# Side-chain replacements in a minibinder for a Flavobacteriaceae thioredoxin

The surface that the binder covers lies mostly near the target's N-terminus, along two helices and the loop between them, and extends onto a strand and a helical turn from later in the chain. It mixes hydrophobic side chains with histidines, asparagines and glutamates. The target is a thiol-disulfide isomerase/thioredoxin from Flavobacteriaceae, and the binder is a helical miniprotein of 81 residues.

Target sequence: MNTIIKAALENSMSYESYRTLMTHLAEHGETTGDEKSDTRINFTKLNNRRMKRWDKTLKVSEKAKKRLMTFETDVTWLVITESWCGDAAHVMPALNKIAEMNPKITMHIVIRDNNKELINMFLTDGNQAVPKLIMIDDESGTVLDTYGPRPSEATGYVNRFKAANGALTPQFKEDLQHWYNNDRGMTIVEDITEMLCRFQPSFCQ

Starting binder sequence: MSLEELRREVRETLEVLVKILAGGIKGKKDGREFKKAVENGEAEEFLEEFLARNNPNSFIGRFAQLTKERLRALKREEARQ

This is the structural model for those sequences.
Amino acid sequence: MNTIIKAALENSMSYESYRTLMTHLAEHGETTGDEKSDTRINFTKLNNRRMKRWDKTLKVSEKAKKRLMTFETDVTWLVITESWCGDAAHVMPALNKIAEMNPKITMHIVIRDNNKELINMFLTDGNQAVPKLIMIDDESGTVLDTYGPRPSEATGYVNRFKAANGALTPQFKEDLQHWYNNDRGMTIVEDITEMLCRFQPSFCQ
Amino acid sequence: MSLEELRREVRETLEVLVKILAGGIKGKKDGREFKKAVENGEAEEFLEEFLARNNPNSFIGRFAQLTKERLRALKREEARQ
Repeated sequence: MNTIIKAALENSMSYESYRTLMTHLAEHGETTGDEKSDTRINFTKLNNRRMKRWDKTLKVSEKAKKRLMTFETDVTWLVITESWCGDAAHVMPALNKIAEMNPKITMHIVIRDNNKELINMFLTDGNQAVPKLIMIDDESGTVLDTYGPRPSEATGYVNRFKAANGALTPQFKEDLQHWYNNDRGMTIVEDITEMLCRFQPSFCQ
Repeated sequence: MSLEELRREVRETLEVLVKILAGGIKGKKDGREFKKAVENGEAEEFLEEFLARNNPNSFIGRFAQLTKERLRALKREEARQ
């Protein structure tokens, strides 16, 4: 296993531990990351409410659950995140619900700004974008695939808006939140299903 | 901050750290040992040893340092009684 990945895992959190941390940060007006701005503190509070809602309400269909139980490889999902990240507030609860369906999938969480060498190994179009999922084979310690920061349809939506308008606007960022709310994690489940299918062909069946 | 408020803050911080340690790679052992240390009045000693053997600049390490500082503040305030 790569030494930077190994070091990150040794100082990682479970999803439950991360949710406990998020609640503490929101209650005390704090945030993860190097920048401790009021903007990031306010997003941390908002994201804690979003994640609490998804933890309670996000459902994986019975069909998807039965399929996910057929995945046969012991893997670690190392997720790089920040408490203030709006995409992470939607993506991470969905990833956790998927991981809960199969005990062979173990999710571990680290903070981007405390793991700068790690995020630099897993840039998205040259940027330190979060959330970033790194799927690791537990037996070999090799990276099998990555996912993030956004689900496939949300990525397409953002790219089309940037192509037409040059940059994201406050209105578009609100529209993206509505998109996540309406999608209810379905695109994330489909994307992860396809990722696992590429790795384990019998999973596709 | 009143002494009662400081006691509450320390208790909440200790509970958060127990859960965070329980979720790490070595989590069940570290979480159990820290919880026992808290119950035995040995939390500060545990955290000093934990920080010596782990990366103090990781998020968990920085949170452990904060917790140790809050414990010391409480001990100083209690000694003023």

All structures and outcomes described here come from computation, not from measurement. Each variant makes one replacement in the binder, working from the best design so far, and is compared with that design.

## 1. Arg62→Lys

Arg62→Lys is predicted to stabilize the complex greatly. The starting design cannot be placed on the target with confidence, whereas this variant can, with Lys62 in the binder's fourth helix just grazing target Asn114. Both side chains are positive, and so faint a contact does not explain the gain. The variant becomes the best design so far.

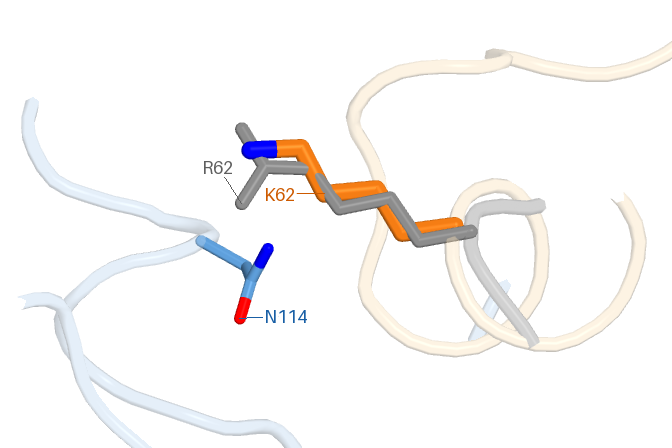
Arg62→Lys beside target Asn114, with the old side chain in gray, the new one in orange and the target in blue. These views use one predicted model apiece and draw its polar contacts as dashes; a bond that most other predictions lack is treated as absent in the text.

## 2. Glu9→Asp

Shortening an acidic side chain in the first helix, Glu9→Asp, is expected to reduce affinity. Glu9 hardly reaches target His28, while Asp9 forms a hydrogen bond to it. The bond may not repay the cost of drawing a charge out of water, or aspartate's poorer fit to a helix. Glu9 stays.

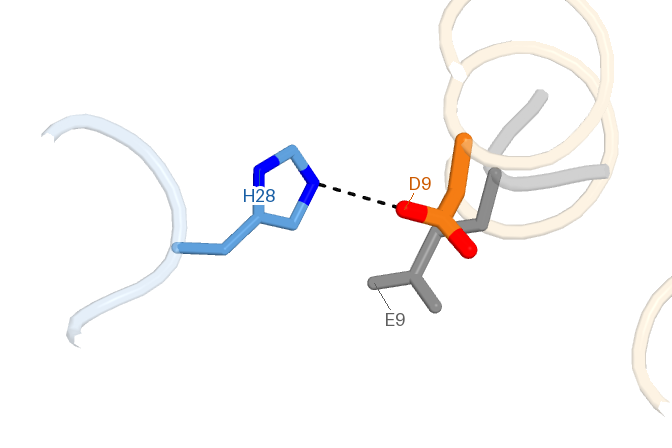
Glu9→Asp next to target His28.

## 3. Ser58→Tyr

Ser58→Tyr is predicted to destabilize the complex severely. Ser58, in the loop before the fourth helix, rests against target Asn11, and with tyrosine there the binder has no reliable placement. A plausible reading is that the ring needs more room than this spot offers. Serine is retained.

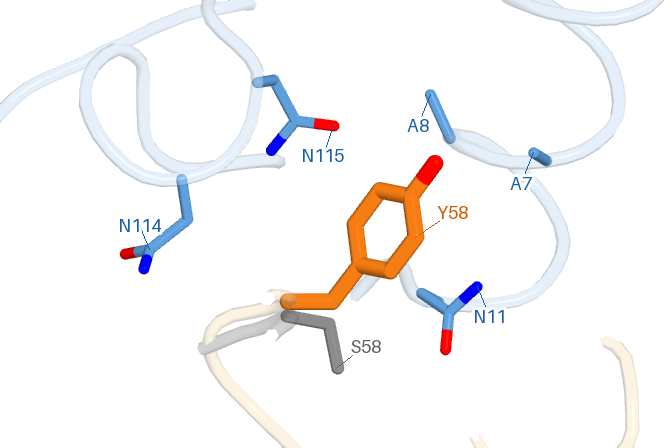
Ser58→Tyr with target Ala7, Ala8, Asn11, Asn114 and Asn115.

## 4. Gly27→Asn

Affinity is expected to fall sharply with Gly27→Asn. Gly27, in the second helix, makes no lasting contact with the target, yet its replacement leaves the binding arrangement uncertain. Contacts do not account for this, though glycine may allow a backbone shape or close fit that positions the preceding loop. Glycine remains.

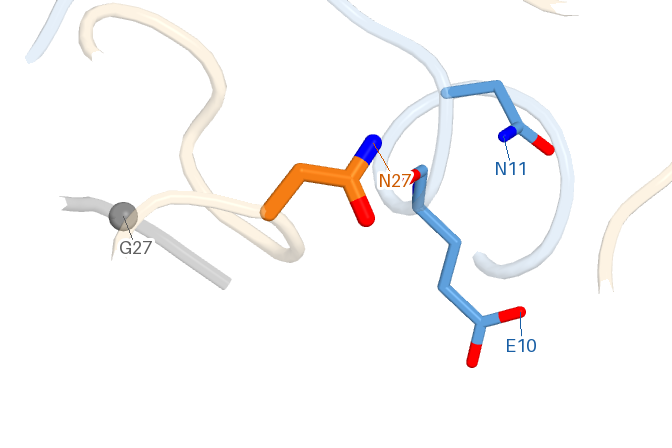
Gly27→Asn near target Glu10 and Asn11, with the variant laid onto the earlier design's pose.

## 5. Ser58→Asn

Ser58→Asn is predicted to destabilize the complex greatly. The contact between serine and target Asn11 again gives way to a model with no dependable pose. Asparagine is polar and much smaller than tyrosine, so the two variants together suggest that even a modest increase in size is poorly tolerated here. Ser58 stays.

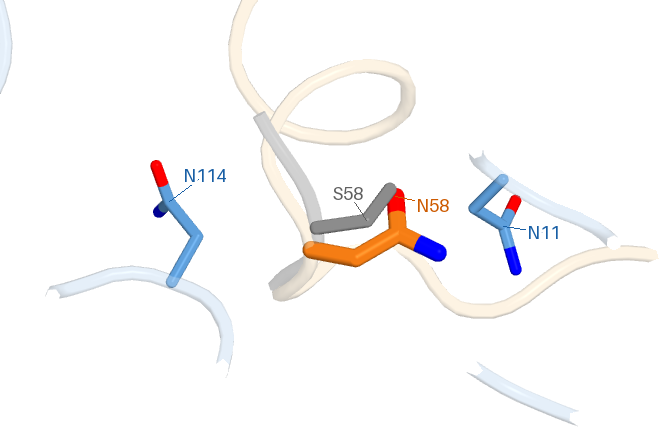
Ser58→Asn with target Asn11 and Asn114.

## 6. Glu9→Leu

Glu9→Leu is expected to enhance affinity substantially. Where glutamate only brushes target His28, leucine lies against it. Given the aspartate result, this histidine seems better served from position 9 by a nonpolar surface than by a carboxylate.

Other contacts shift too. Binder Val16 trades target Thr20 for Leu21, binder Ile20 leaves that leucine, and binder Phe59 gains target Met13. Binder Glu12 also comes close to target Glu27, a potentially repulsive pairing. Leu9 is carried forward with Lys62.

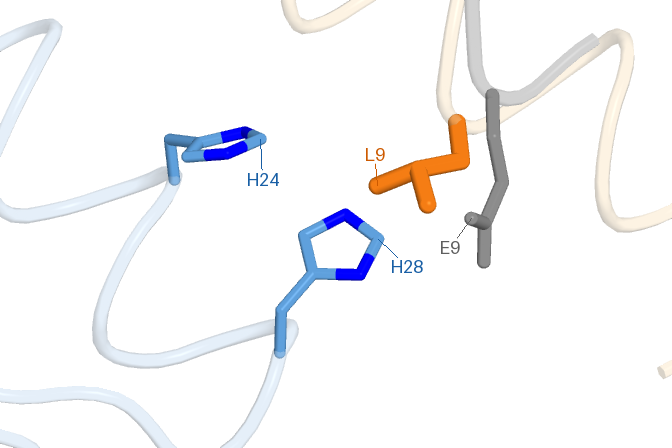
Glu9→Leu beside target His24 and His28.

## 7. Val16→Ala

Trimming a side chain in the first helix, Val16→Ala, is predicted to destabilize the complex. Valine meets target Leu21 and His24, but alanine reaches only the histidine. Binder Ile20 picks up Leu21 and binder Asn57 gains a backbone hydrogen bond to target Asn114, while binder Ser58 loses its hydrogen bond to target Asn11 and binder Phe59 parts from target Met13. The new contacts apparently do not make up for the losses, and Val16 is kept.

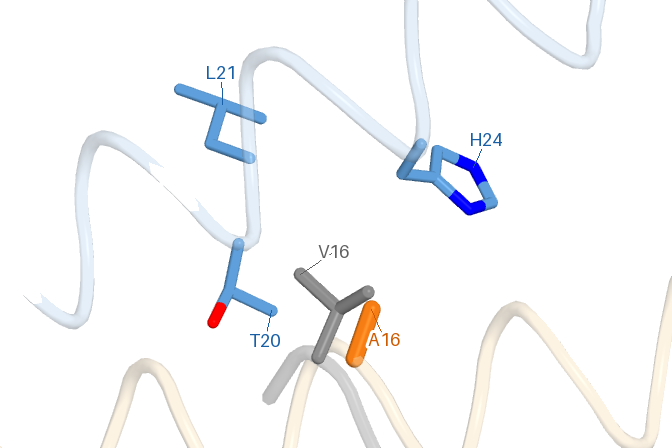
Val16→Ala facing target Thr20, Leu21 and His24.

## 8. Lys19→Tyr

Lys19→Tyr is expected to reduce affinity drastically. From the first helix, Lys19 forms a salt bridge with target Glu16, makes a backbone hydrogen bond to target Ser17 and leans on target Thr20. With tyrosine, the binder's position becomes uncertain, probably because a neutral, rigid ring cannot stand in for a flexible chain with a positive tip. Lysine stays.

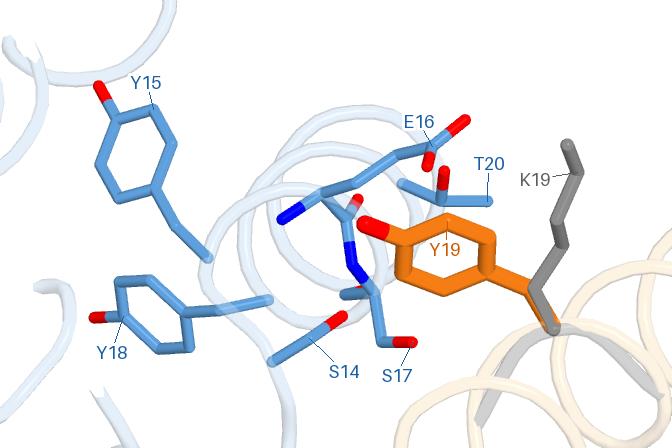
Lys19→Tyr near target Ser14, Tyr15, Glu16, Ser17, Tyr18 and Thr20, with the variant laid onto the earlier design's pose.

## 9. Phe59→Asp

Phe59→Asp is predicted to leave the stability of the complex about unchanged. Phe59, in the fourth helix, nestles among target Met13, Leu21, Ile111 and Asn114. Aspartate loses Leu21 but still meets Met13 and Ile111, and it hydrogen bonds to Asn114 and the backbone of Ile111.

Elsewhere, binder Val16 and Ile20 regain target Thr20 and Leu21 respectively, binder Lys62 hydrogen bonds to target Asn114, and binder Ser58 loses its bond to target Asn11. These gains and losses seem to balance. The best design so far keeps Phe59.

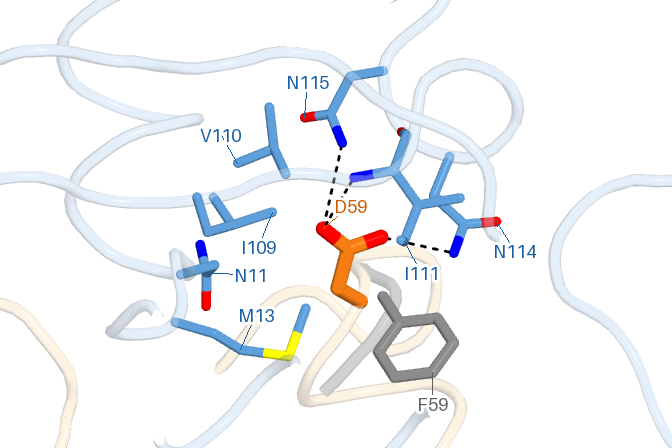
Phe59→Asp among target residues including Asn11, Met13, Ile111 and Asn114.

## 10. Leu9→His

With Leu9→His, affinity is expected to be reduced. Both side chains sit against target His28, so the contacts alone do not separate them. Histidine is more polar and less inclined to form a helix, and the outcome fits the preference for a nonpolar partner suggested by the acidic residues at this position. Leu9 remains.

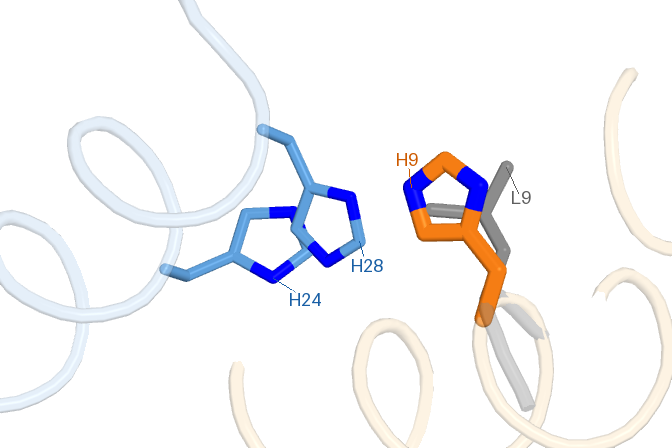
Leu9→His beside target His24 and His28.

## 11. Glu12→Ser

Glu12→Ser, in the first helix, is predicted to stabilize the complex strongly. Glutamate hydrogen bonds to target His28 but holds its negative charge near target Glu27. Serine stays in contact with His28 and hydrogen bonds to target His24, so relief of repulsion with a polar contact preserved is a likely explanation.

Binder Val16 also regains target Thr20. The backbone hydrogen bond between binder Gly23 and target Ser14 is lost, as is the bond from binder Arg70 to target His24. Ser12 joins Leu9 and Lys62 in the best design so far.

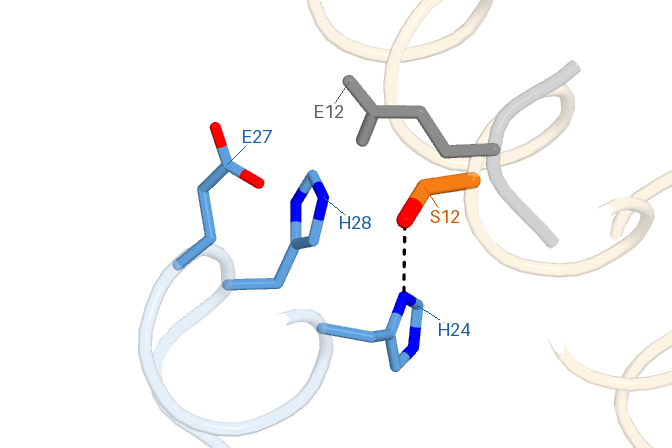
Glu12→Ser with target His24, Glu27 and His28.

## 12. Lys19→Ser

A large reduction in affinity is expected from Lys19→Ser. Lysine's contacts with target Glu16, Ser17 and Thr20 disappear, and the binder adopts a different pose, in which serine touches target Met13 and hydrogen bonds to the backbone of target Asn11. This suggests that lysine and its salt bridge help set the binder's orientation. The replacement is not kept.

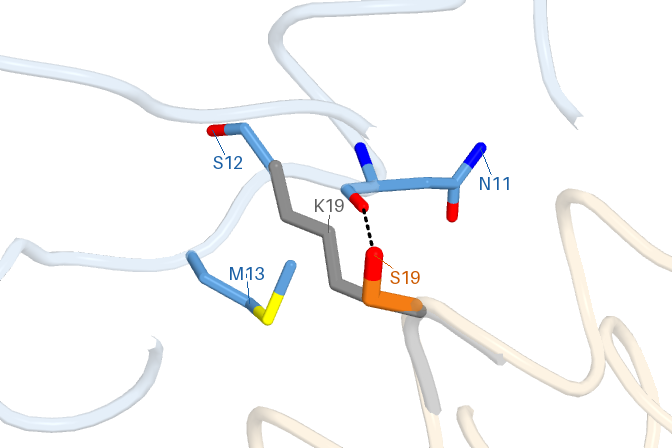
Lys19→Ser with target Asn11, Ser12 and Met13, with the old binder laid onto the new pose.

## 13. Lys19→Tyr

Lys19→Tyr, now in a binder carrying Ser12, is again predicted to destabilize the complex severely. The binder settles differently, with tyrosine against target Asn11, Ser12, Met13 and Ile111 and hydrogen bonded to the backbone of Ile111. These contacts apparently cannot compensate for leaving the arrangement in which lysine pairs with target Glu16. Lys19 is retained.

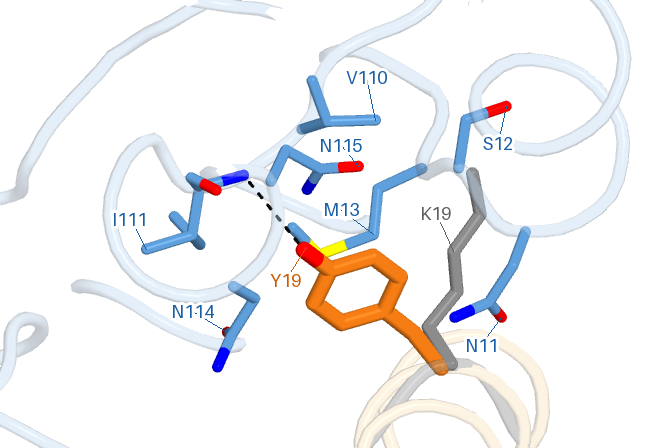
Lys19→Tyr among target residues including Asn11, Ser12, Met13 and Ile111, with the old binder laid onto the new pose.

## 14. Lys26→Met

Lys26→Met is expected to reduce affinity greatly. In the loop after the first helix, either side chain lies against target Glu10, so the contacts leave the loss unexplained. Lysine's positive charge may be favorable beside the glutamate even without a modelled salt bridge. Lys26 stays.

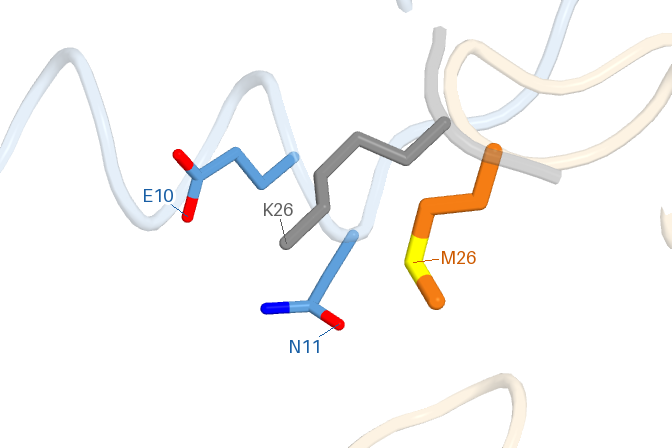
Lys26→Met next to target Glu10 and Asn11.

## 15. Val16→Leu

Val16→Leu is predicted to destabilize the complex by a wide margin. Leucine meets target Thr20, Leu21 and His24 just as valine does, but binder Phe59 loses touch with Leu21. The longer side chain may crowd this shared patch. Taken with the alanine variant, the result points to a space suited to valine's size, and Val16 is kept.

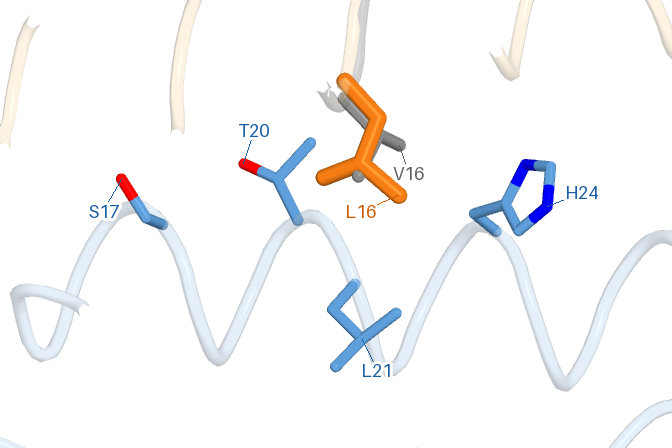
Val16→Leu facing target Ser17, Thr20, Leu21 and His24.

## The resulting design and what the target favors

The best design overall is Glu9→Leu/Glu12→Ser/Arg62→Lys. It has a confidently modelled interface and is predicted to form a far more stable complex than the starting design.

Final binder sequence: MSLEELRRLVRSTLEVLVKILAGGIKGKKDGREFKKAVENGEAEEFLEEFLARNNPNSFIGKFAQLTKERLRALKREEARQ

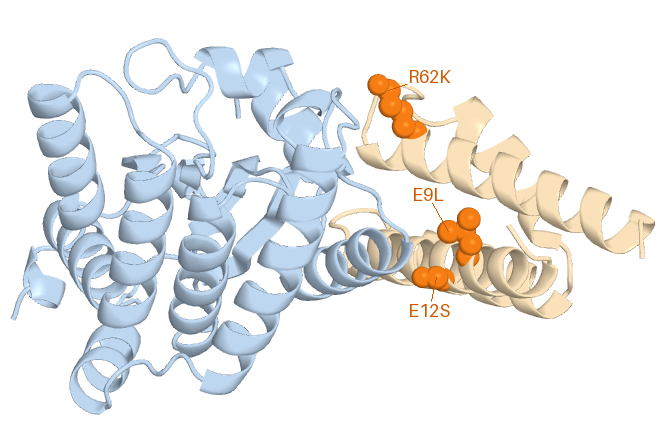
The whole final complex, with the target in pale blue, the binder in pale orange and the side chains of Glu9→Leu/Glu12→Ser/Arg62→Lys as orange spheres.

Along the binder's first helix, the predictions favor a nonpolar leucine at position 9 against target His28, and a small, neutral hydrogen-bonding residue at 12 beside target His24. They also favor valine at 16 over target Thr20, Leu21 and His24, and lysine at 19 to pair with target Glu16. Further along, they favor lysine at 26 near target Glu10, glycine at 27 and a small serine at 58 against target Asn11. Lysine is strongly preferred to arginine at 62, although it is not among the final contacts. Position 59 accepts either phenylalanine's ring or aspartate's hydrogen bonds.

The modelled interface also includes binder Ile20 on target Met13, binder Ile25 on target Leu9 and His108, binder Ile60 on target Asn11, binder Phe63 on target Leu21, and a salt bridge from binder Arg70 to target Glu30. No variant tests these positions.

The predictions argue against acidic residues at binder positions 9 and 12, histidine at 9, a smaller or larger side chain at 16, loss of the positive charge at 19 or 26, and added bulk at 27 or 58.